A minibinder against a YdhG-like domain-containing protein

The binder covers a surface of the target formed by several strands and their neighbouring loops, where exposed aromatic rings lie among basic and polar side chains. The target is a YdhG-like domain-containing protein from unclassified Candidatus Dadabacteria, possibly a single domain of it, and the binder has 63 residues. All structures and effects on binding described here are computed predictions, not measurements.

Target sequence: MTIDEYMAKVPAGRRGRVEEIMGRTRSWFPDARITIRYRIPTFVIGRNWVSVANQKGYVSVYTCSQEHIAPYIEKHPGIKHGTGCLNFRDRDEIDFGDLMEVVSRALTMKKA

Starting binder: MKFILFYNYKYESFVIRSEEGVDFDFLDFDSYKPFASALGINVPDEDLKELKKYKGLKIYVEV

In silico complex, binder last:
């Protein structure tokens, strides 16, 4: 499965949001490789990665650690999140300035 | 490939944990099921729903 094939299956009403997250990530980290991992779009620099997933009624940004998402959830306590992911419901606004810090941590921080 | 399936009561999410220890959280069953199926995880729906019902329950799968 290619990135284009994945995007074609994203519902039209959410596709723009997924595209914006991916487009901004590509702009912030132009050297990151884009691939499909665990059947979702994944940006990779060396051993570091961040994934963007379409869900039913929301978009997930997955990272491997709470360290990566901590600055976002501290500033936005109402956003649903997991151990290392942000879950933006369709009604949630996305702060792309703060998201840039999450993506930067996911793609550049050394893993413990 | 091995996965651990559980419900995280802190984040109120269904979780697929990978062999590398990465947690993929899902806010609802409708998001979780297609993702699990795409990985080849074919646990019956009733067993998956028990993860939310019984605190601490885990399902171990290999695909």
């Amino acid at each position: 499965m290619t990135i284009d094939e994945y995007m074609a299956k994203v519902p039209a009403g959410r596709r723009g949001r997924v595209e914006e997250i991916m487009g901004r990530t590509r702009s912030w980290f132009p050297d990151a490789r884009i691939t499909i991992r665990y059947r979702i779009p994944t940006f990779v620099i060396g051993r570091n990665w961040v994934s963007v997933a379409n869900q039913k009624g929301y978009v997930s940004v997955y990272t491997c650690s709470q360290e990566h998402i901590a600055p976002y959830i501290e500033k936005h306590p109402g956003i649903k999140h997991g151990t290392g992911c942000l879950n933006f419901r369709d009604r949630d606004e996305i702060d792309f300035g703060d998201l840039m810090e999450v993506v930067s941590r996911a793609l550049t921080m050394k893993k413990a | 490939m091995k996965f651990i399936l559980f419900y995280n009561y802190k984040y109120e999410s269904f979780v697929i944990r990978s062999e590398e220890g990465v947690d993929f959280d899902f806010l609802d069953f409708d998001s979780y099921k297609p993702f699990a199926s795409a990985l080849g995880i074919n646990v019956p729906d009733e067993d998956l729903k028990e993860l939310k019902k019984y605190k601490g329950l885990k399902i171990y799968v290999e695909v």

At the start, the binder's third strand and the following loop run across the target, with backbone hydrogen bonds from binder D25 to target Y62 and from binder L27 to target Y58. The binder's first helix lies against target Y38, R39, I40, Q55 and K56. Mutations always refer to the binder, and each variant is made from, and compared with, the best design so far.

Variant 1. L39->F replaces a leucine in the first helix that rests against target Y38. Predicted binding is reduced. The phenylalanine still contacts Y38, so the partner is the same, but a flat, rigid ring may fit this spot less well than a branched aliphatic side chain. The starting design is kept.

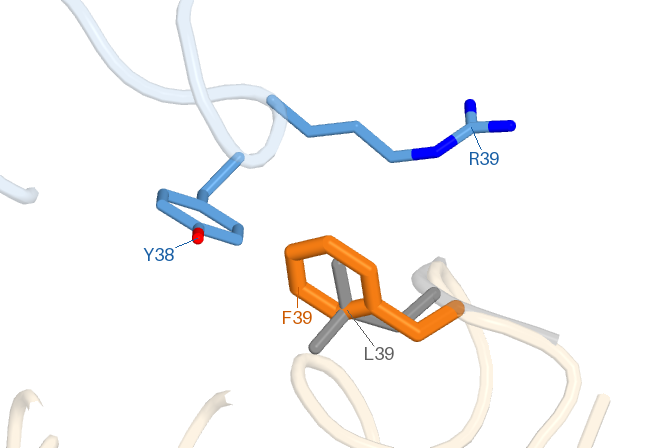
L39->F beside target Y38 and R39, with the old side chain in gray, the new one in orange and target residues in blue. The close-ups each come from a single predicted structure, whose polar contacts are dashed; the text follows the consensus of the predictions, so the two can differ.

Variant 2. Y11->F + D28->Y alters two loop residues: Y11 hydrogen-bonds to target Q66 and lies against H81 and G82, while D28 only grazes target K56 and Y58. The variant ranks about level and is not retained. F11 lacks the hydroxyl for the Q66 bond but touches target H81, G82 and T83, and Y28 meets target Y58. Gains and losses may cancel.

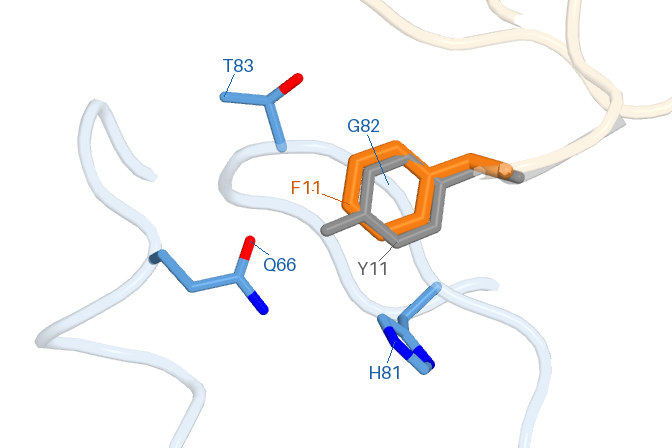
Y11->F with target Q66, H81, G82 and T83.

Variant 3. L39->H puts a polar ring in place of the leucine on target Y38. This design ranks worse. H39 touches target Y38 and R39, while binder F35 shifts from target I40 to Y38. Histidine is probably a poorer nonpolar partner for the tyrosine, despite its added contact.

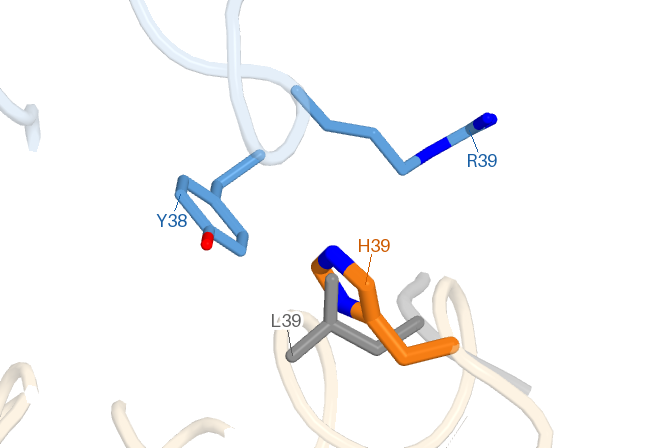
L39->H near target Y38 and R39.

Variant 4. L39->S shrinks the same leucine, which covers part of target Y38, to a small polar residue. Predicted binding is greatly reduced, and the binder can no longer be placed reliably. Serine offers almost no nonpolar surface, which suggests that the leucine helps seat the helix.

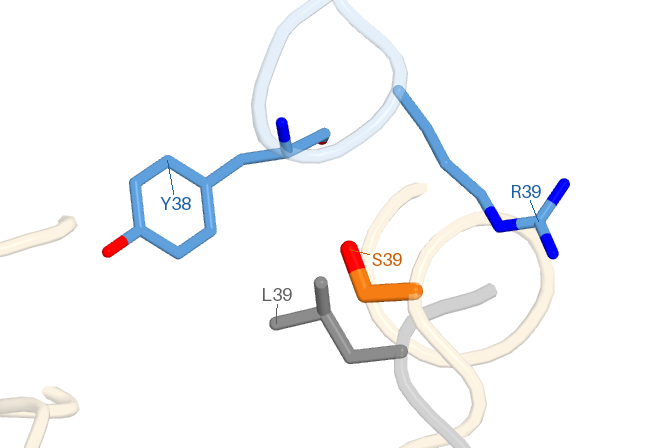
L39->S superimposed on the earlier design's pose, with target Y38 and R39.

Variant 5. F26->Y adds a hydroxyl to a third-strand ring that lies against target Q55. The variant ranks far worse. Y26 keeps Q55 and also reaches target Y62, so the contacts do not explain the drop. The hydroxyl may be crowded or lack a hydrogen-bond partner.

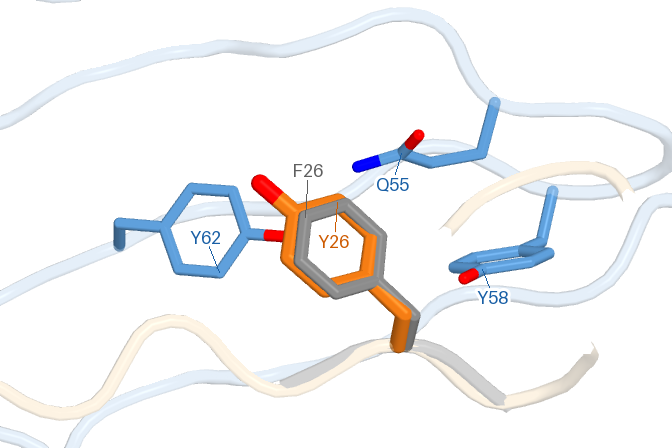
F26->Y among target Q55, Y58 and Y62.

Variant 6. L39->Y exchanges the leucine on target Y38 for a tyrosine. The result is reduced predicted binding. Y39 stays on Y38, and binder F35 again leaves target I40 for Y38. As with phenylalanine and histidine, a ring seems a poor match for the space that leucine fills.

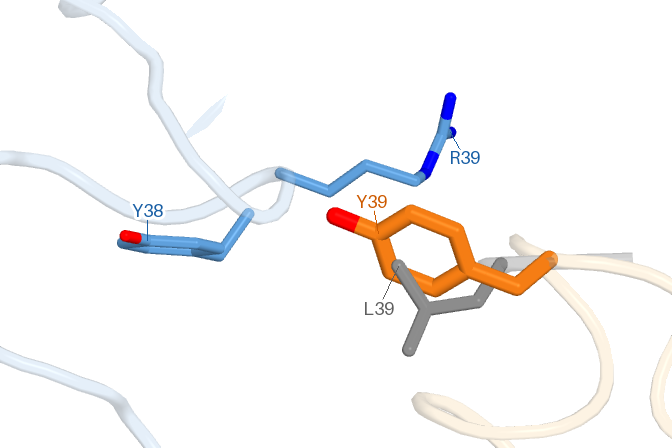
L39->Y alongside target Y38 and R39.

Variant 7. F24->W enlarges a third-strand residue that sits against target Y38 and Y62. Predicted binding is improved, and this becomes the best design so far. W24 keeps Y62 and now contacts target W49; the broader indole probably fills this aromatic patch more completely. Elsewhere, binder E12 forms a salt bridge with target K80, binder F26 reaches Y62 and binder F35 moves from I40 to Y38, while binder Y11 loses its bond to Q66.

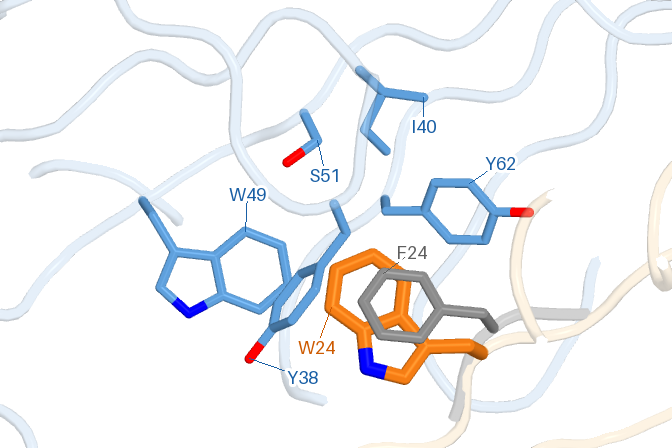
F24->W with target Y38, I40, W49, S51 and Y62.

Variant 8. Y11->R + L27->R introduces two positive charges. Y11 lies on target H81 and G82, and L27 contacts target Y58, K80 and N87 while bonding to Y58 through its backbone. The pair ranks far worse. The binder adopts a different pose, with R11 close to the like-charged target R47 and R27 beside target C64 and S65. Arginines plausibly suit this already basic surface poorly, but neither mutation can be blamed alone.

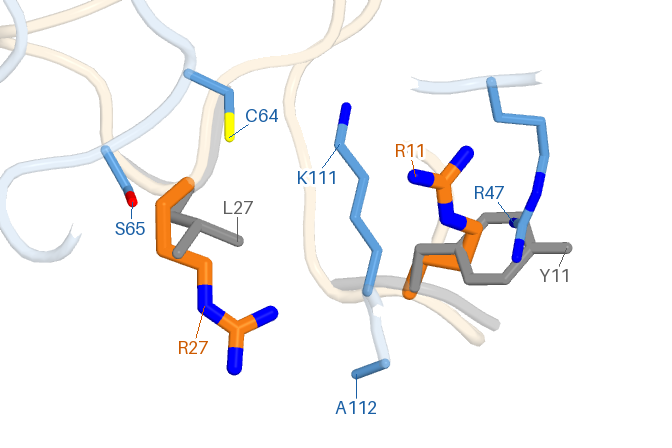
Y11->R + L27->R with the two designs superimposed, showing target R47, C64, S65, K111 and A112.

Variant 9. A38->L lengthens a helix residue that touches target R39. Predicted binding is essentially unchanged, and the alanine stays. L38 contacts the same arginine and nothing new, so the extra carbon atoms probably find little to bury against.

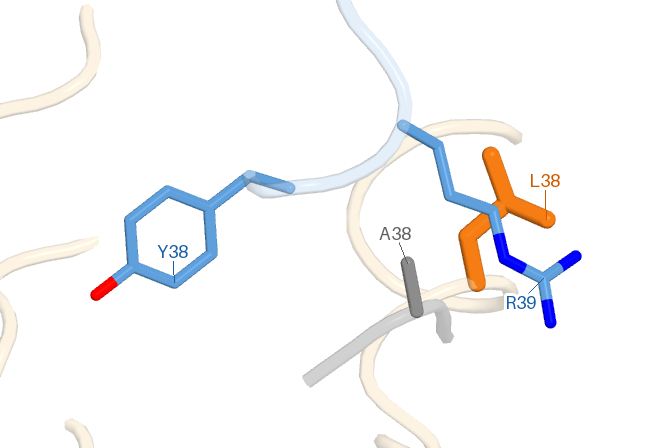
A38->L next to target Y38 and R39.

Variant 10. F35->E replaces a helix phenylalanine, now resting on target Y38, with an acid. A large reduction in predicted binding follows, and no dependable pose emerges. There are no contacts to interpret, but a carboxylate may be costly to bury at this part of the interface.

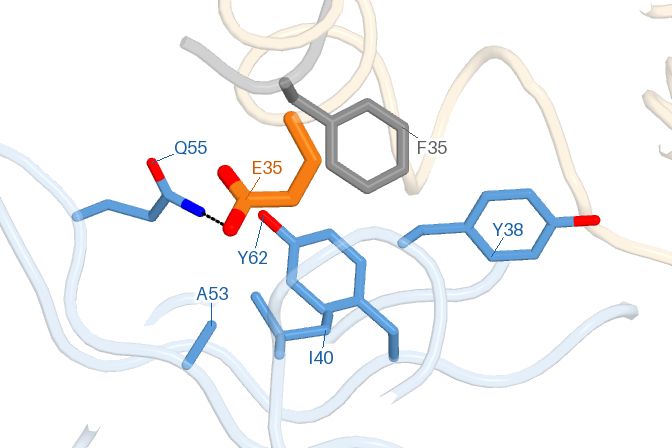
F35->E with target Y38, I40, A53, Q55 and Y62.

Variant 11. L27->V + L39->Q changes the leucine on target Y58, K80 and N87 together with the leucine on target Y38. The combination ranks worse. V27 keeps the backbone bond and contact with Y58 but no longer reaches K80 or N87, and Q39 remains on Y38. Either the shorter reach at 27 or the added polarity at 39 could be responsible.

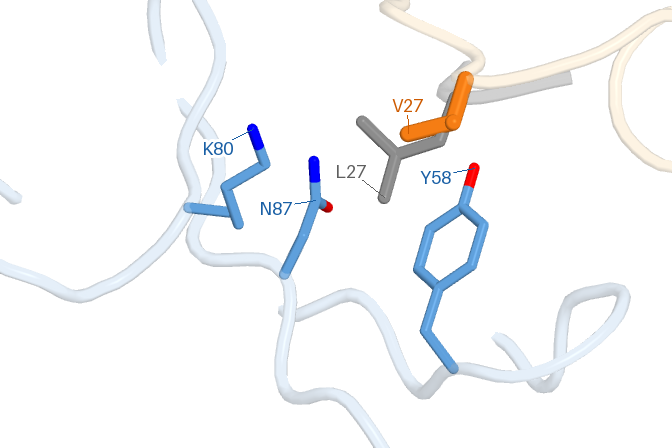
L27->V with target Y58, K80 and N87.

Variant 12. F26->S removes the ring that, in the best design so far, contacts target Y62. Predicted binding is reduced. S26 only brushes target Y58 and Y62, so lost packing is the likely cause. Taken with the tyrosine variant, this points to a space suited to an unsubstituted ring.

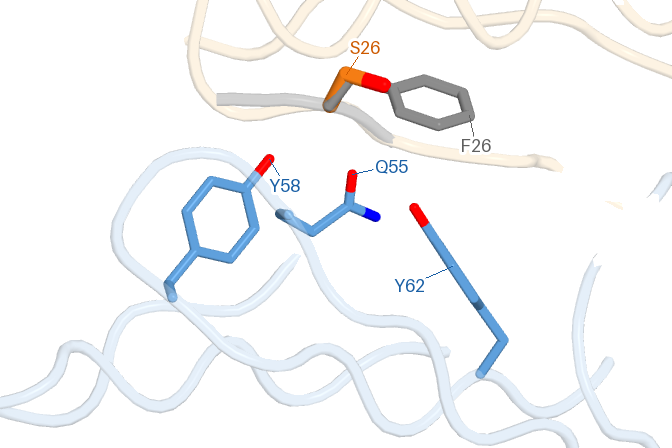
F26->S near target Q55, Y58 and Y62.

Variant 13. D25->S trims a third-strand residue that touches target G82 and C85 and bonds to target Y62 through its backbone. The ranking is about the same, so D25 remains. S25 keeps the backbone bond and loses the other contacts, suggesting that the main chain matters more than the side chain here.

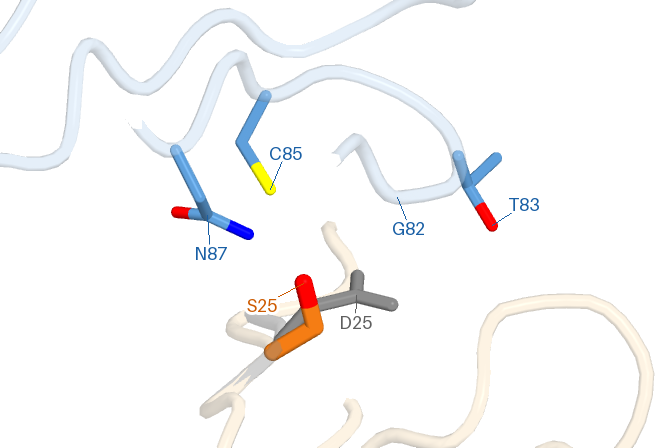
D25->S with target G82, T83, C85 and N87.

Variant 14. F35->Q swaps the helix ring on target Y38 for a neutral amide. The variant ranks better and is carried forward. Q35 hydrogen-bonds to the backbone of Y38, binder F3 now touches that tyrosine, and binder Y11 regains its bond to target Q66, although the E12 salt bridge is lost. Glutamine resembles glutamate in shape but is uncharged and can donate a hydrogen bond, which may explain their opposite outcomes.

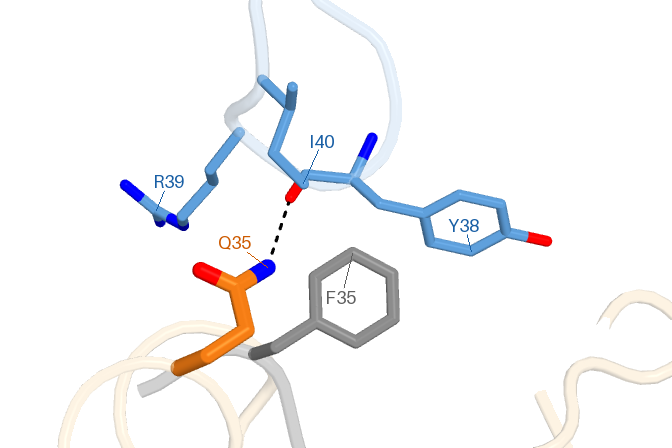
F35->Q beside target Y38, R39 and I40.

Variant 15. D30->Y replaces a helix aspartate that lies against target K56. Predicted binding is sharply reduced. Y30 still touches K56, but binder D23 loses its contacts with target T83 and binder W24 loses target W49. Removing an acid beside the lysine, or adding bulk there, may shift the binder enough to loosen the third strand.

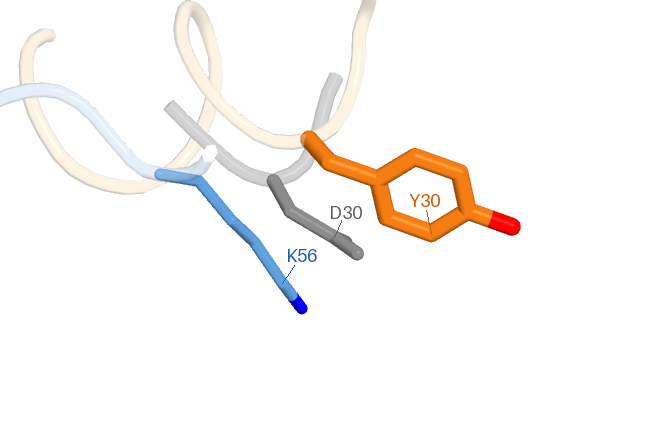
D30->Y with target K56.

Variant 16. S31->E + L39->M changes two helix residues. S31 contacts target Q55 and Y58 and bonds to the backbone of K56, while L39 lies on target Y38. This design ranks worse. E31 keeps the K56 bond and adds one to Y58, and M39 stays on Y38, but binder F3 and E20 lose Y38 and binder W24 loses target S51. These losses may outweigh the new polar contacts; the two mutations cannot be separated.

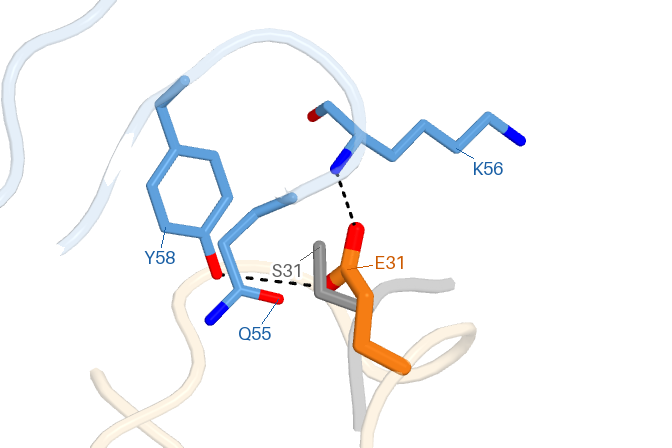
S31->E among target Q55, K56 and Y58.

Variant 17. S18->D + P34->E adds two acids. S18, in the second strand, touches target Y38, whereas the helix residue P34 has no persistent target contact. Predicted binding is improved, and both mutations are kept. D18 forms a salt bridge with target R37 and a hydrogen bond to Y38, binder E20 switches from Y38 to R37, and binder D28 bonds to target Y58. Charge pairing with R37 is a plausible reason. E34 makes no lasting contact, but an effect on the helix or overall charge cannot be excluded.

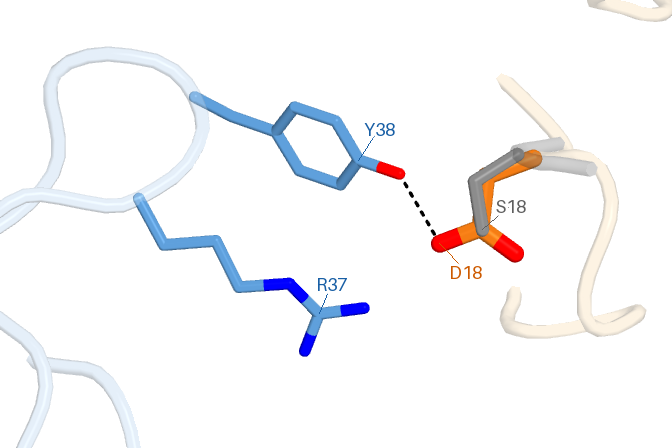
S18->D with target R37 and Y38.

Variant 18. D18->E lengthens by one methylene the acid that engages target R37 and Y38. The variant ranks far worse and is not kept. E18 still bonds to Y38, but both its salt bridge to R37 and that of binder E20 disappear. Since the charge is the same, the placement of the carboxylate appears to be what counts.

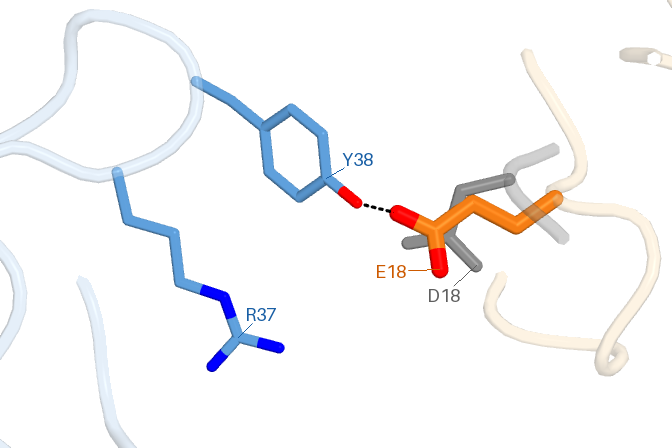
D18->E near target R37 and Y38.

The best design overall is variant 17, which carries S18->D + F24->W + P34->E + F35->Q. It ranks far better than the starting binder in predicted binding, and its interface is modelled with confidence.

Final binder: MKFILFYNYKYESFVIRDEEGVDWDFLDFDSYKEQASALGINVPDEDLKELKKYKGLKIYVEV

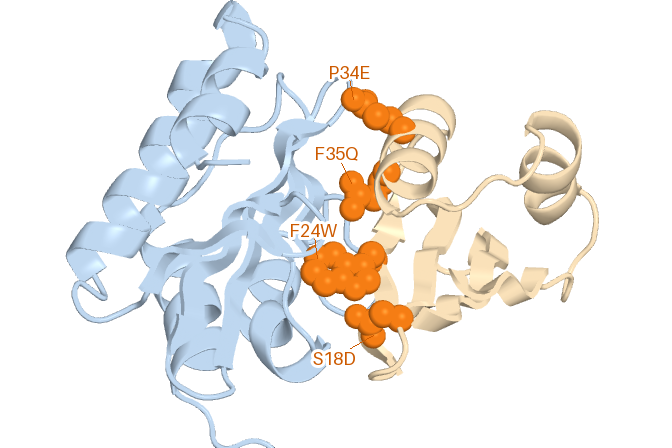
The whole final complex, with the target in pale blue, the binder in pale orange and side chains that differ from the start as orange spheres.

The predictions favor a binder whose third strand and following loop hold target Y62 and Y58 through backbone bonds at positions 25 and 27. Position 24 does best with tryptophan, which in the final model contacts target Y38, I40, W49, S51 and Y62. Position 26 prefers phenylalanine to tyrosine or serine, and leucine at 27 spans target Y58, K80 and N87. Around target Y38, the favored residues are leucine at 39 and a neutral amide at 35. Aspartates at 18 and 30 pair with target R37 and K56, while positions 25 and 38 tolerate the substitutions tried.

The predictions argue against rings or serine at 39, glutamate at 35 or 18, tyrosine at 30, and paired arginines at 11 and 27. Overall, they favor close nonpolar fits against this target's aromatic residues and precisely placed acids beside its basic ones.